# Side-chain changes in a minibinder directed at RcdA

The site considered here, on the HTH-type transcriptional regulator RcdA from Actinomycetes, poses a problem of mixed chemistry. Acidic and basic side chains lie among nonpolar ones, on a surface made of helices and a loop. A binder must cover the nonpolar groups without stranding a charge or crowding its partner. None of the binders described was made or assayed, and all structures and effects on binding are computed.

Target sequence: MASPRTAGTRRYDPDRSDRIIAAALRVVDESGVDGLTFRAVARMADVPLGSITYHFSGKAGLLHAVVRAARERSRDHSTSFLAEAVAEHGLASGVARLVEELTVRQHRQLVMEHELYLLALRDAALRDESRQWSTDFVDLLAHHTDPLTASTLGYLFDGACMQAAVFDTMVFAADIEPEIRRILAADSTR

Starting binder sequence: MKESKLMDLFRIVFKKFPGVSSAKEIAFIDEFFEYLEETGLDLEDPEEMMALQEEKLREFLRQ

The predicted pose of the binder on its target:
């Protein structure tokens, strides 16, 4: 019969790591960053606490993984939504519908994402991740228009979403679409 | 009726209830979509849909 494994042998399980990160995202969605603890995540993921401590070195490591996961979830959702919205409604209306989707239908997630994004203000270890978050959206827009227009719309988008998150308000598509069309029209005159 | 049209109608309806916080309006939108899923209602007339939205909003605000 084979010998038992020796002490110190550990098995890294990427699938379990992904499930733990998904659970940590849910903890942050429900309770904010202050609620992010290994014990809360273990309960949410239905795994032993030791599984969390094995996969992550302290809360800082877990937090970094959560920020990255939130960014990737946001990017994937926005990419899919915008592609469909532009195909159905055109570029101006499609971008306006994405703002409405994020500020109304995904409002709670939008607030949490801004909480995570702005951690970079005080935590230099998170700065590269937040920088990538900003460039993800501009890059997404650049699939649908030229880089200068994408950058300009990115600033409008950032401003609209930040205000909705901070002031707990909504941005309906009909309210922002005229501003988007004005930006698009100004580029065409150049 | 498409979701994008429903969102346009919510915008119009909320202007009739100017004292409602955005947090309550957001919660109501989610509950209204759940209501449509549970009942299977599919109204095509915007005036009928807005009337339903207004009725349900008043019920929501009384809780």
């Amino acid at each position: 019969m084979a010998s038992p494994r020796t002490a110190g042998t550990r098995r890294y399980d990427p699938d379990r790591s992904d499930r733990i990160i998904a659970a940590a995202l849910r903890v942050v969605d429900e309770s904010g960053v202050d609620g992010l603890t290994f014990r809360a995540v273990a309960r949410m993921a239905d795994v032993p606490l030791g599984s969390i401590t094995y996969h992550f070195s302290g809360k800082a490591g877990l937090l970094h993984a959560v920020v990255r996961a939130a960014r990737e979830r946001s990017r994937d959702h926005s990419t899919s939504f915008l592609a469909e919205a532009v195909a159905e409604h055109g570029l101006a209306s499609g971008v306006a519908r994405l703002v409405e989707e994020l500020t109304v239908r995904q409002h709670r997630q939008l607030v949490m994402e801004h909480e995570l994004y702005l951690l970079a203000l005080r935590d230099a270890a998170l700065r590269d991740e937040s920088r990538q978050w900003s460039t993800d959206f501009v890059d997404l827009l650049a699939h649908h228009t030229d880089p200068l227009t994408a950058s300009t719309l990115g600033y409008l988008f950032d401003g609209a979403c930040m205000q909705a998150a901070v002031f707990d308000t909504m941005v309906f598509a009909a309210d922002i679409e005229p501003e988007i069309r004005r930006i698009l029209a100004a580029d065409s005159t150049r | 009726m498409k979701e994008s049209k429903l969102m346009d109608l919510f915008r119009i309806v909320f202007k009739k209830f100017p004292g409602v916080s955005s947090a309550k309006e957001i919660a109501f939108i989610d509950e209204f979509f759940e209501y449509l899923e549970e009942t299977g209602l599919d109204l095509e007339d915007p005036e009928e849909m807005m009337a339903l939205q207004e009725e349900k909003l008043r019920e929501f605000l009384r809780q």

The binder has 63 residues, so every higher residue number belongs to the target. At the start, the binder's first helix lays M7, R11 and F14 against target F172, with salt bridges from D8 to R97 and from R11 to D175. Its second helix sets E25 and I26 against target M170, and D30 and F33 against R105. Each mutant is made from, and compared with, the working design, meaning the best one found up to that point.

(1) The mutant D8Y, R11F, I26T is strongly disfavored by the calculation. No reliable bound arrangement emerges, so the new side chains cannot be assigned contacts. In the starting design, D8 pairs with target R97, R11 pairs with D175, and I26 lies against H107 and M170. Aromatic rings cannot replace those ionic bonds, and threonine offers less nonpolar surface than isoleucine. Any of these losses could contribute, and the starting design is retained.

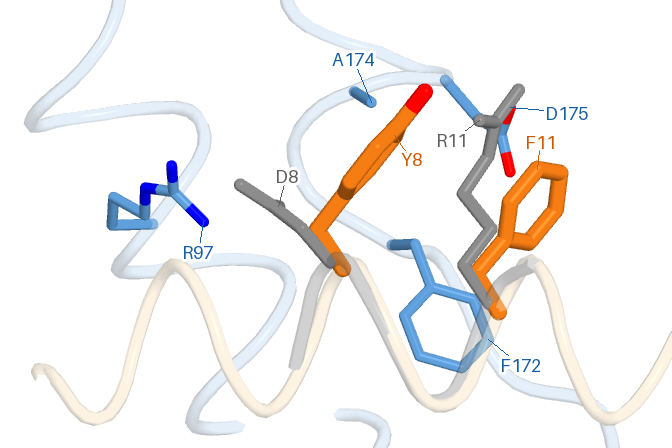
Binder changes D8Y and R11F, laid onto the earlier design's pose near target R97, F172, A174 and D175, with old side chains in gray, new ones in orange and target residues in blue. Here and below, any dashes link polar atoms that lie close in one sampled model; some don't hold up in repeat predictions, and the text doesn't count them.

(2) With A23S and E25K, both in the second helix, predicted binding is improved. A23 only grazes target D168, whereas the serine hydroxyl forms a hydrogen bond to it. K25 rests against M170 as the glutamate did, and binder S22 now reaches M170 too. The new hydrogen bond is a plausible source of the gain, as is replacing a negative charge near an acidic loop, but the two effects are not separated. Both changes enter the working design.

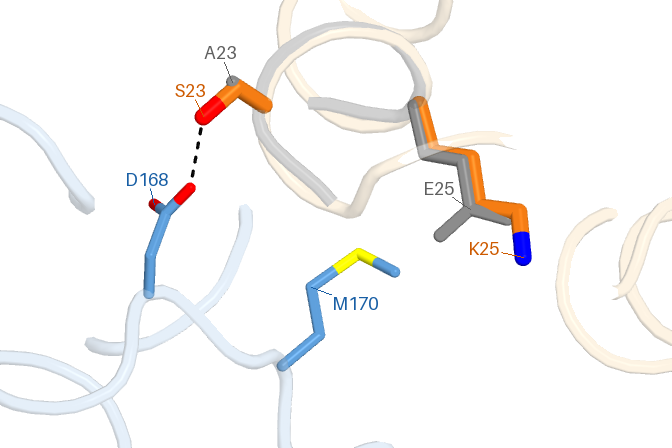
Binder changes E25K and A23S, with target D168 and M170.

(3) Combining K2R, D8Q and S23K is predicted to weaken binding. R2 preserves the salt bridge to target E88. Q8 has no lasting partner, giving up the bridge to R97 along with an unfavorable approach to E100. K23 lies against D168 without the serine's hydrogen bond, and binder M7 loses contact with R105. The lost polar bonds are the likelier cause, and none of the changes is kept.

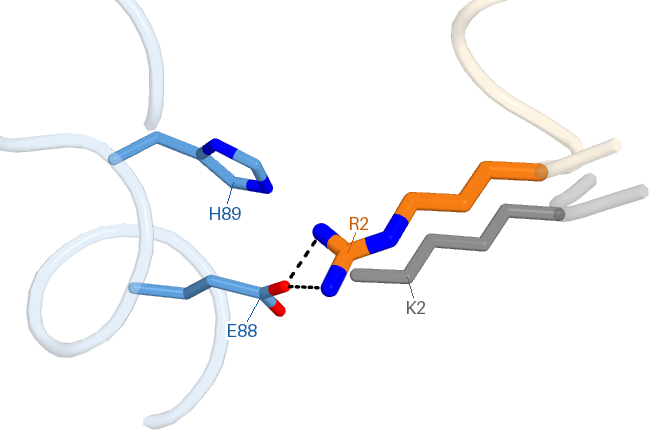
Binder change K2R, with target E88 and H89.

(4) For F33A alone, predicted affinity decreases. The phenylalanine ring lies against target R105, whose long side chain offers a surface that a methyl group no longer reaches. Binder S22 gains a backbone hydrogen bond to D168, but the K2–E88 and D8–R97 salt bridges and the M7–R105 contact disappear. This suggests that bulk at position 33 helps to seat the first helix as well. F33 stays.

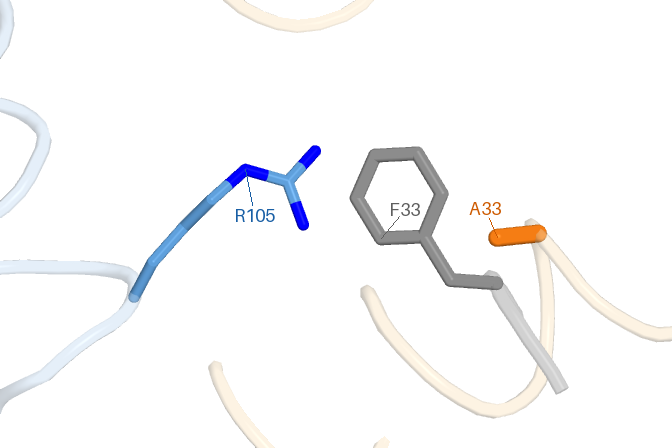
Binder change F33A, with target R105.

(5) D8Q together with R11Y is predicted to destabilize the complex severely, and the calculation finds no dependable placement for the binder. As in the first mutant, the charges that pair with target R97 and D175 are both removed and a six-membered aromatic ring is put at position 11. Here I26 is intact, so changes in the first helix suffice for a large predicted loss. Neither is adopted.

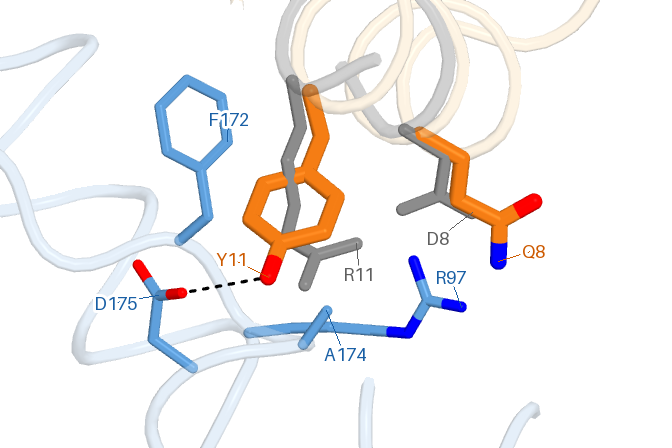
Binder changes R11Y and D8Q, with target R97, F172, A174 and D175.

(6) F33I leaves predicted binding essentially unchanged. Isoleucine still covers target R105, although binder M7 loses its contacts with V104 and F172, and S22 its contact with M170. Set beside the alanine mutant, this implies that position 33 needs a substantial nonpolar group, which need not be aromatic. With no gain, the working design keeps phenylalanine.

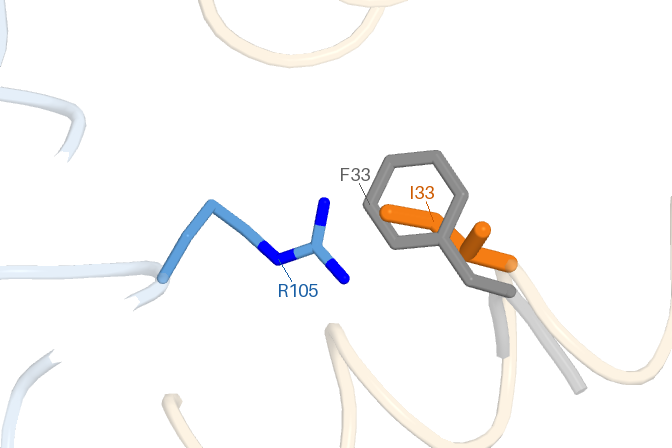
Binder change F33I, with target R105.

(7) The pair R11K, I26Q is neither favored nor disfavored by the calculation. K11 maintains the salt bridge to target D175 and the contact with F172, but not that with A174. Q26 leaves M170 and hydrogen-bonds to the target backbone at R105, H107 and R108, while binder S22 gains contact with H107 and further hydrogen bonding to D168. The K2–E88 and D8–R97 bridges are lost. The gains may offset the losses, which would mean that those bridges are replaceable. The working design remains as it was.

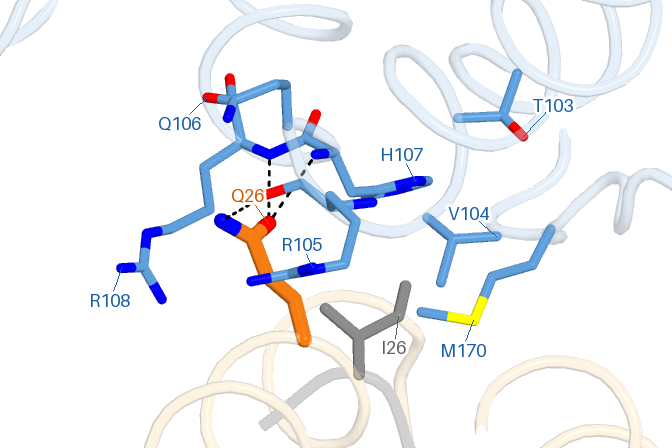
Binder change I26Q, with the target stretch from T103 to R108 and with M170.

(8) F33Y is predicted to weaken binding greatly. Tyrosine adds only a hydroxyl, yet the ring now scarcely meets target R105. Binder K2 also parts from E88, and D8 from both R97 and E100. A polar tip may be poorly accommodated where phenylalanine and isoleucine both fit, though the contacts do not explain why this costs more than alanine does. The change is discarded.

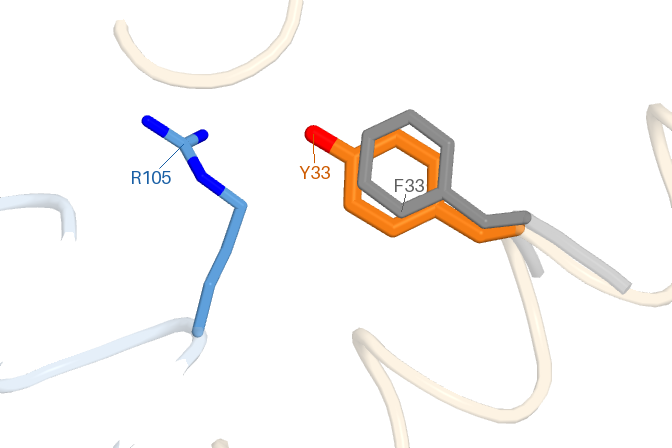
Binder change F33Y, with target R105.

(9) After S22T, predicted affinity is about the same. Threonine retains the serine's hydrogen bond to the backbone of target D168 and its contacts with D168 and M170, and it also reaches H107. The extra methyl group appears to be tolerated without adding anything useful, so serine remains for now.

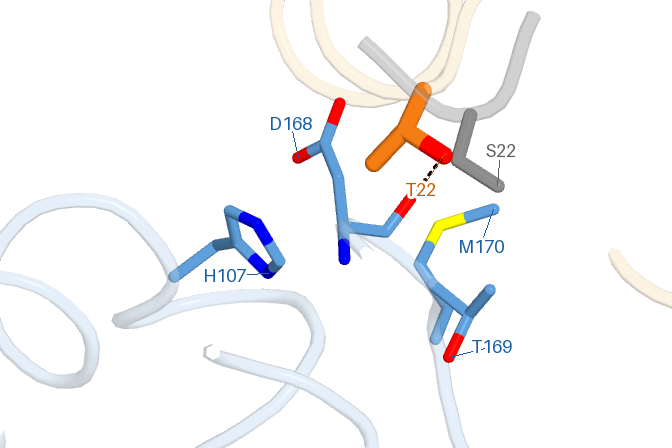
Binder change S22T, with target H107, D168, T169 and M170.

(10) With M7E and I26K, predicted binding is sharply reduced, and no credible complex is obtained. M7 ordinarily sits among target E100, V104, R105 and F172, while I26 covers H107 and M170. Both changes put a charge where a nonpolar side chain was, probably at a high cost in lost hydration, and E7 could also be repelled by E100. Their shares of the loss are unknown, and both are dropped.

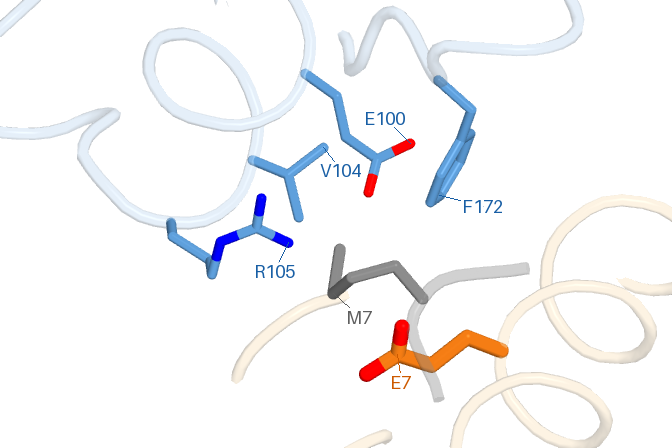
Binder change M7E, with target E100, V104, R105 and F172.

(11) The calculation disfavors E3P combined with K25Q. Proline gives up the salt bridge that E3 makes to target R105, and it may alter the start of the first helix. Relief of the repulsion from E101 and a closer K2–E88 contact evidently do not compensate. Q25 still touches M170, but binder F14 and S22 no longer do, so the loss could arise at either end of the interface. E3 and K25 are retained.

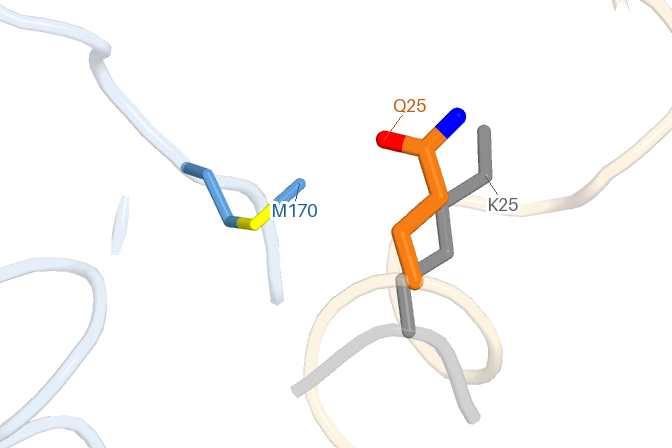
Binder change K25Q, with target M170.

(12) Predicted affinity decreases with D8N and I29L. The neutral N8 forms no bridge to target R97 and merely brushes A174. L29 keeps the isoleucine's faint contact with V104 but not that with R105. Binder S22 gains a backbone hydrogen bond to D168, while the K2–E88 and D30–R105 bridges and the M7–R105 contact are lost. Weaker engagement of both target arginines may account for the result, and the mutant is set aside.

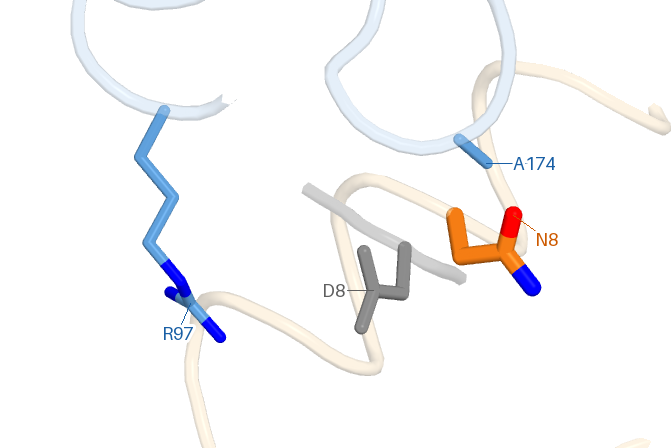
Binder change D8N, with target R97 and A174.

(13) The triple change R11H, S22N, E37K is predicted to stabilize the complex. H11 remains against target F172, leaves A174, and replaces the salt bridge to D175 with a hydrogen bond. N22 reproduces the serine's contacts, including the bond to the D168 backbone. Position 37 has no persistent target contact as either residue, although lysine could improve long-range attraction to this largely acidic site. The contacts do not identify the source of the gain. All three changes are carried forward.

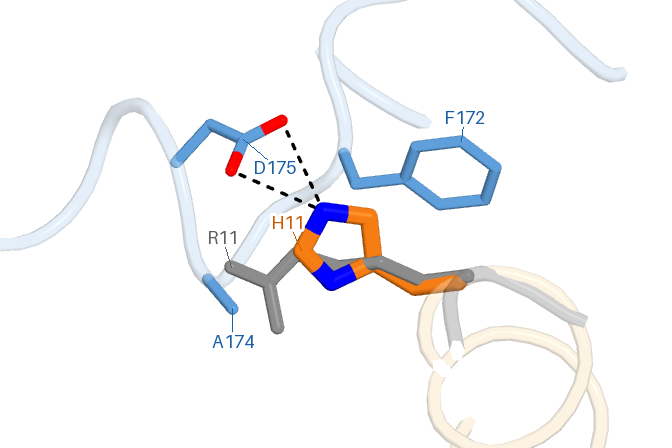
Binder change R11H, with target F172, A174 and D175.

(14) N22Y produces a large decrease in predicted affinity. The tyrosine lies against target T169 and M170, but loses both the contact with D168 and the hydrogen bond to its backbone. Serine, threonine and asparagine all make that bond, which suggests that the donor must be on a short side chain. N22 is kept.

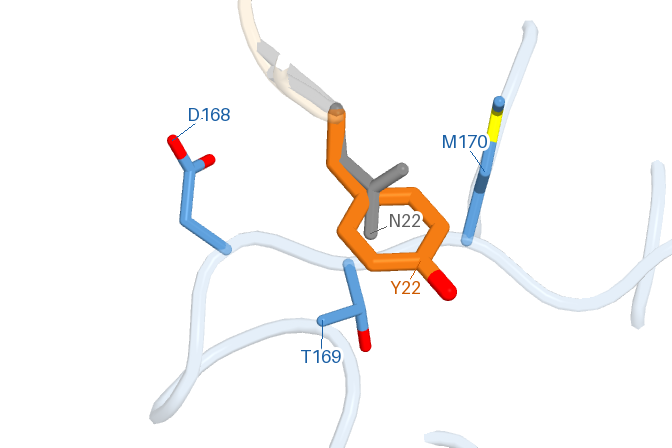
Binder change N22Y, with target D168, T169 and M170.

(15) I29V is predicted to strengthen binding. Isoleucine makes only glancing contacts with target V104, R105 and F172, whereas valine settles against V104. Removing one carbon seems to permit a closer nonpolar fit. This is consistent with the leucine mutant, in which contact stays faint. V29 joins the working design.

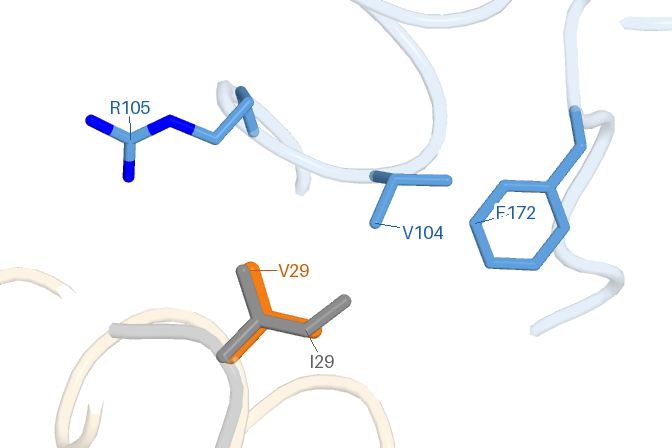
Binder change I29V, with target V104, R105 and F172.

(16) When H11W is paired with F33W, predicted binding is reduced. W11 keeps the hydrogen bond to target D175 and the contact with F172, and adds A174. W33 still covers R105, and binder S23 regains a hydrogen bond to D168 that had lapsed. The contacts therefore do not explain the loss, though either indole may be too bulky. Neither change is kept.

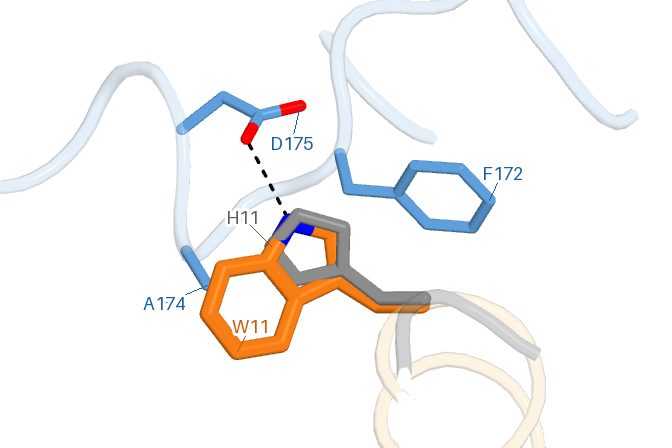
Binder change H11W, with target F172, A174 and D175.

The best design overall is mutant 15, which carries R11H, S22N, A23S, E25K, I29V and E37K. Its predicted binding is much stronger than that of the starting design, and its interface is modelled with confidence.

Final binder sequence: MKESKLMDLFHIVFKKFPGVSNSKKIAFVDEFFEYLKETGLDLEDPEEMMALQEEKLREFLRQ

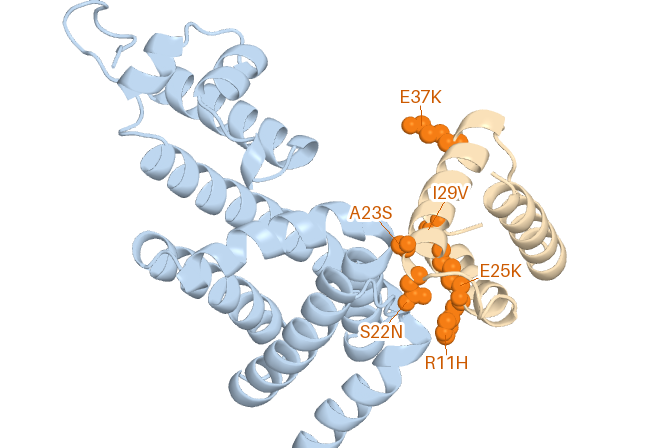
The whole final complex, with the target in pale blue, the binder in pale orange and the side chains that differ from the start as orange spheres.

Against this target, the predictions favor a nonpolar center bordered by well-placed polar groups. Binder M7, F10, F14 and I26 cover the surface formed by target V104, M170 and F172, with K25 also resting on M170. The changes made singly give the firmest guidance. Position 29 is best served by a compact valine against V104, position 33 by phenylalanine or isoleucine against R105, and position 22 by a short hydrogen-bond donor to the D168 backbone.

The combined changes support more tentative preferences. Position 11 suits histidine, arginine or lysine, each able to touch F172 while bonding to D175. Acidic residues at positions 3 and 30 pair with R105, and D8 pairs with R97. Every mutant that replaces D8 is disfavored, although none does so alone and its bridge can lapse without a net predicted cost. The calculations argue against tyrosine at 22 or 33 and alanine at 33. Less certainly, they argue against charges at 7 and 26, proline at 3, aromatic rings larger than histidine at 11, and tryptophan at 33.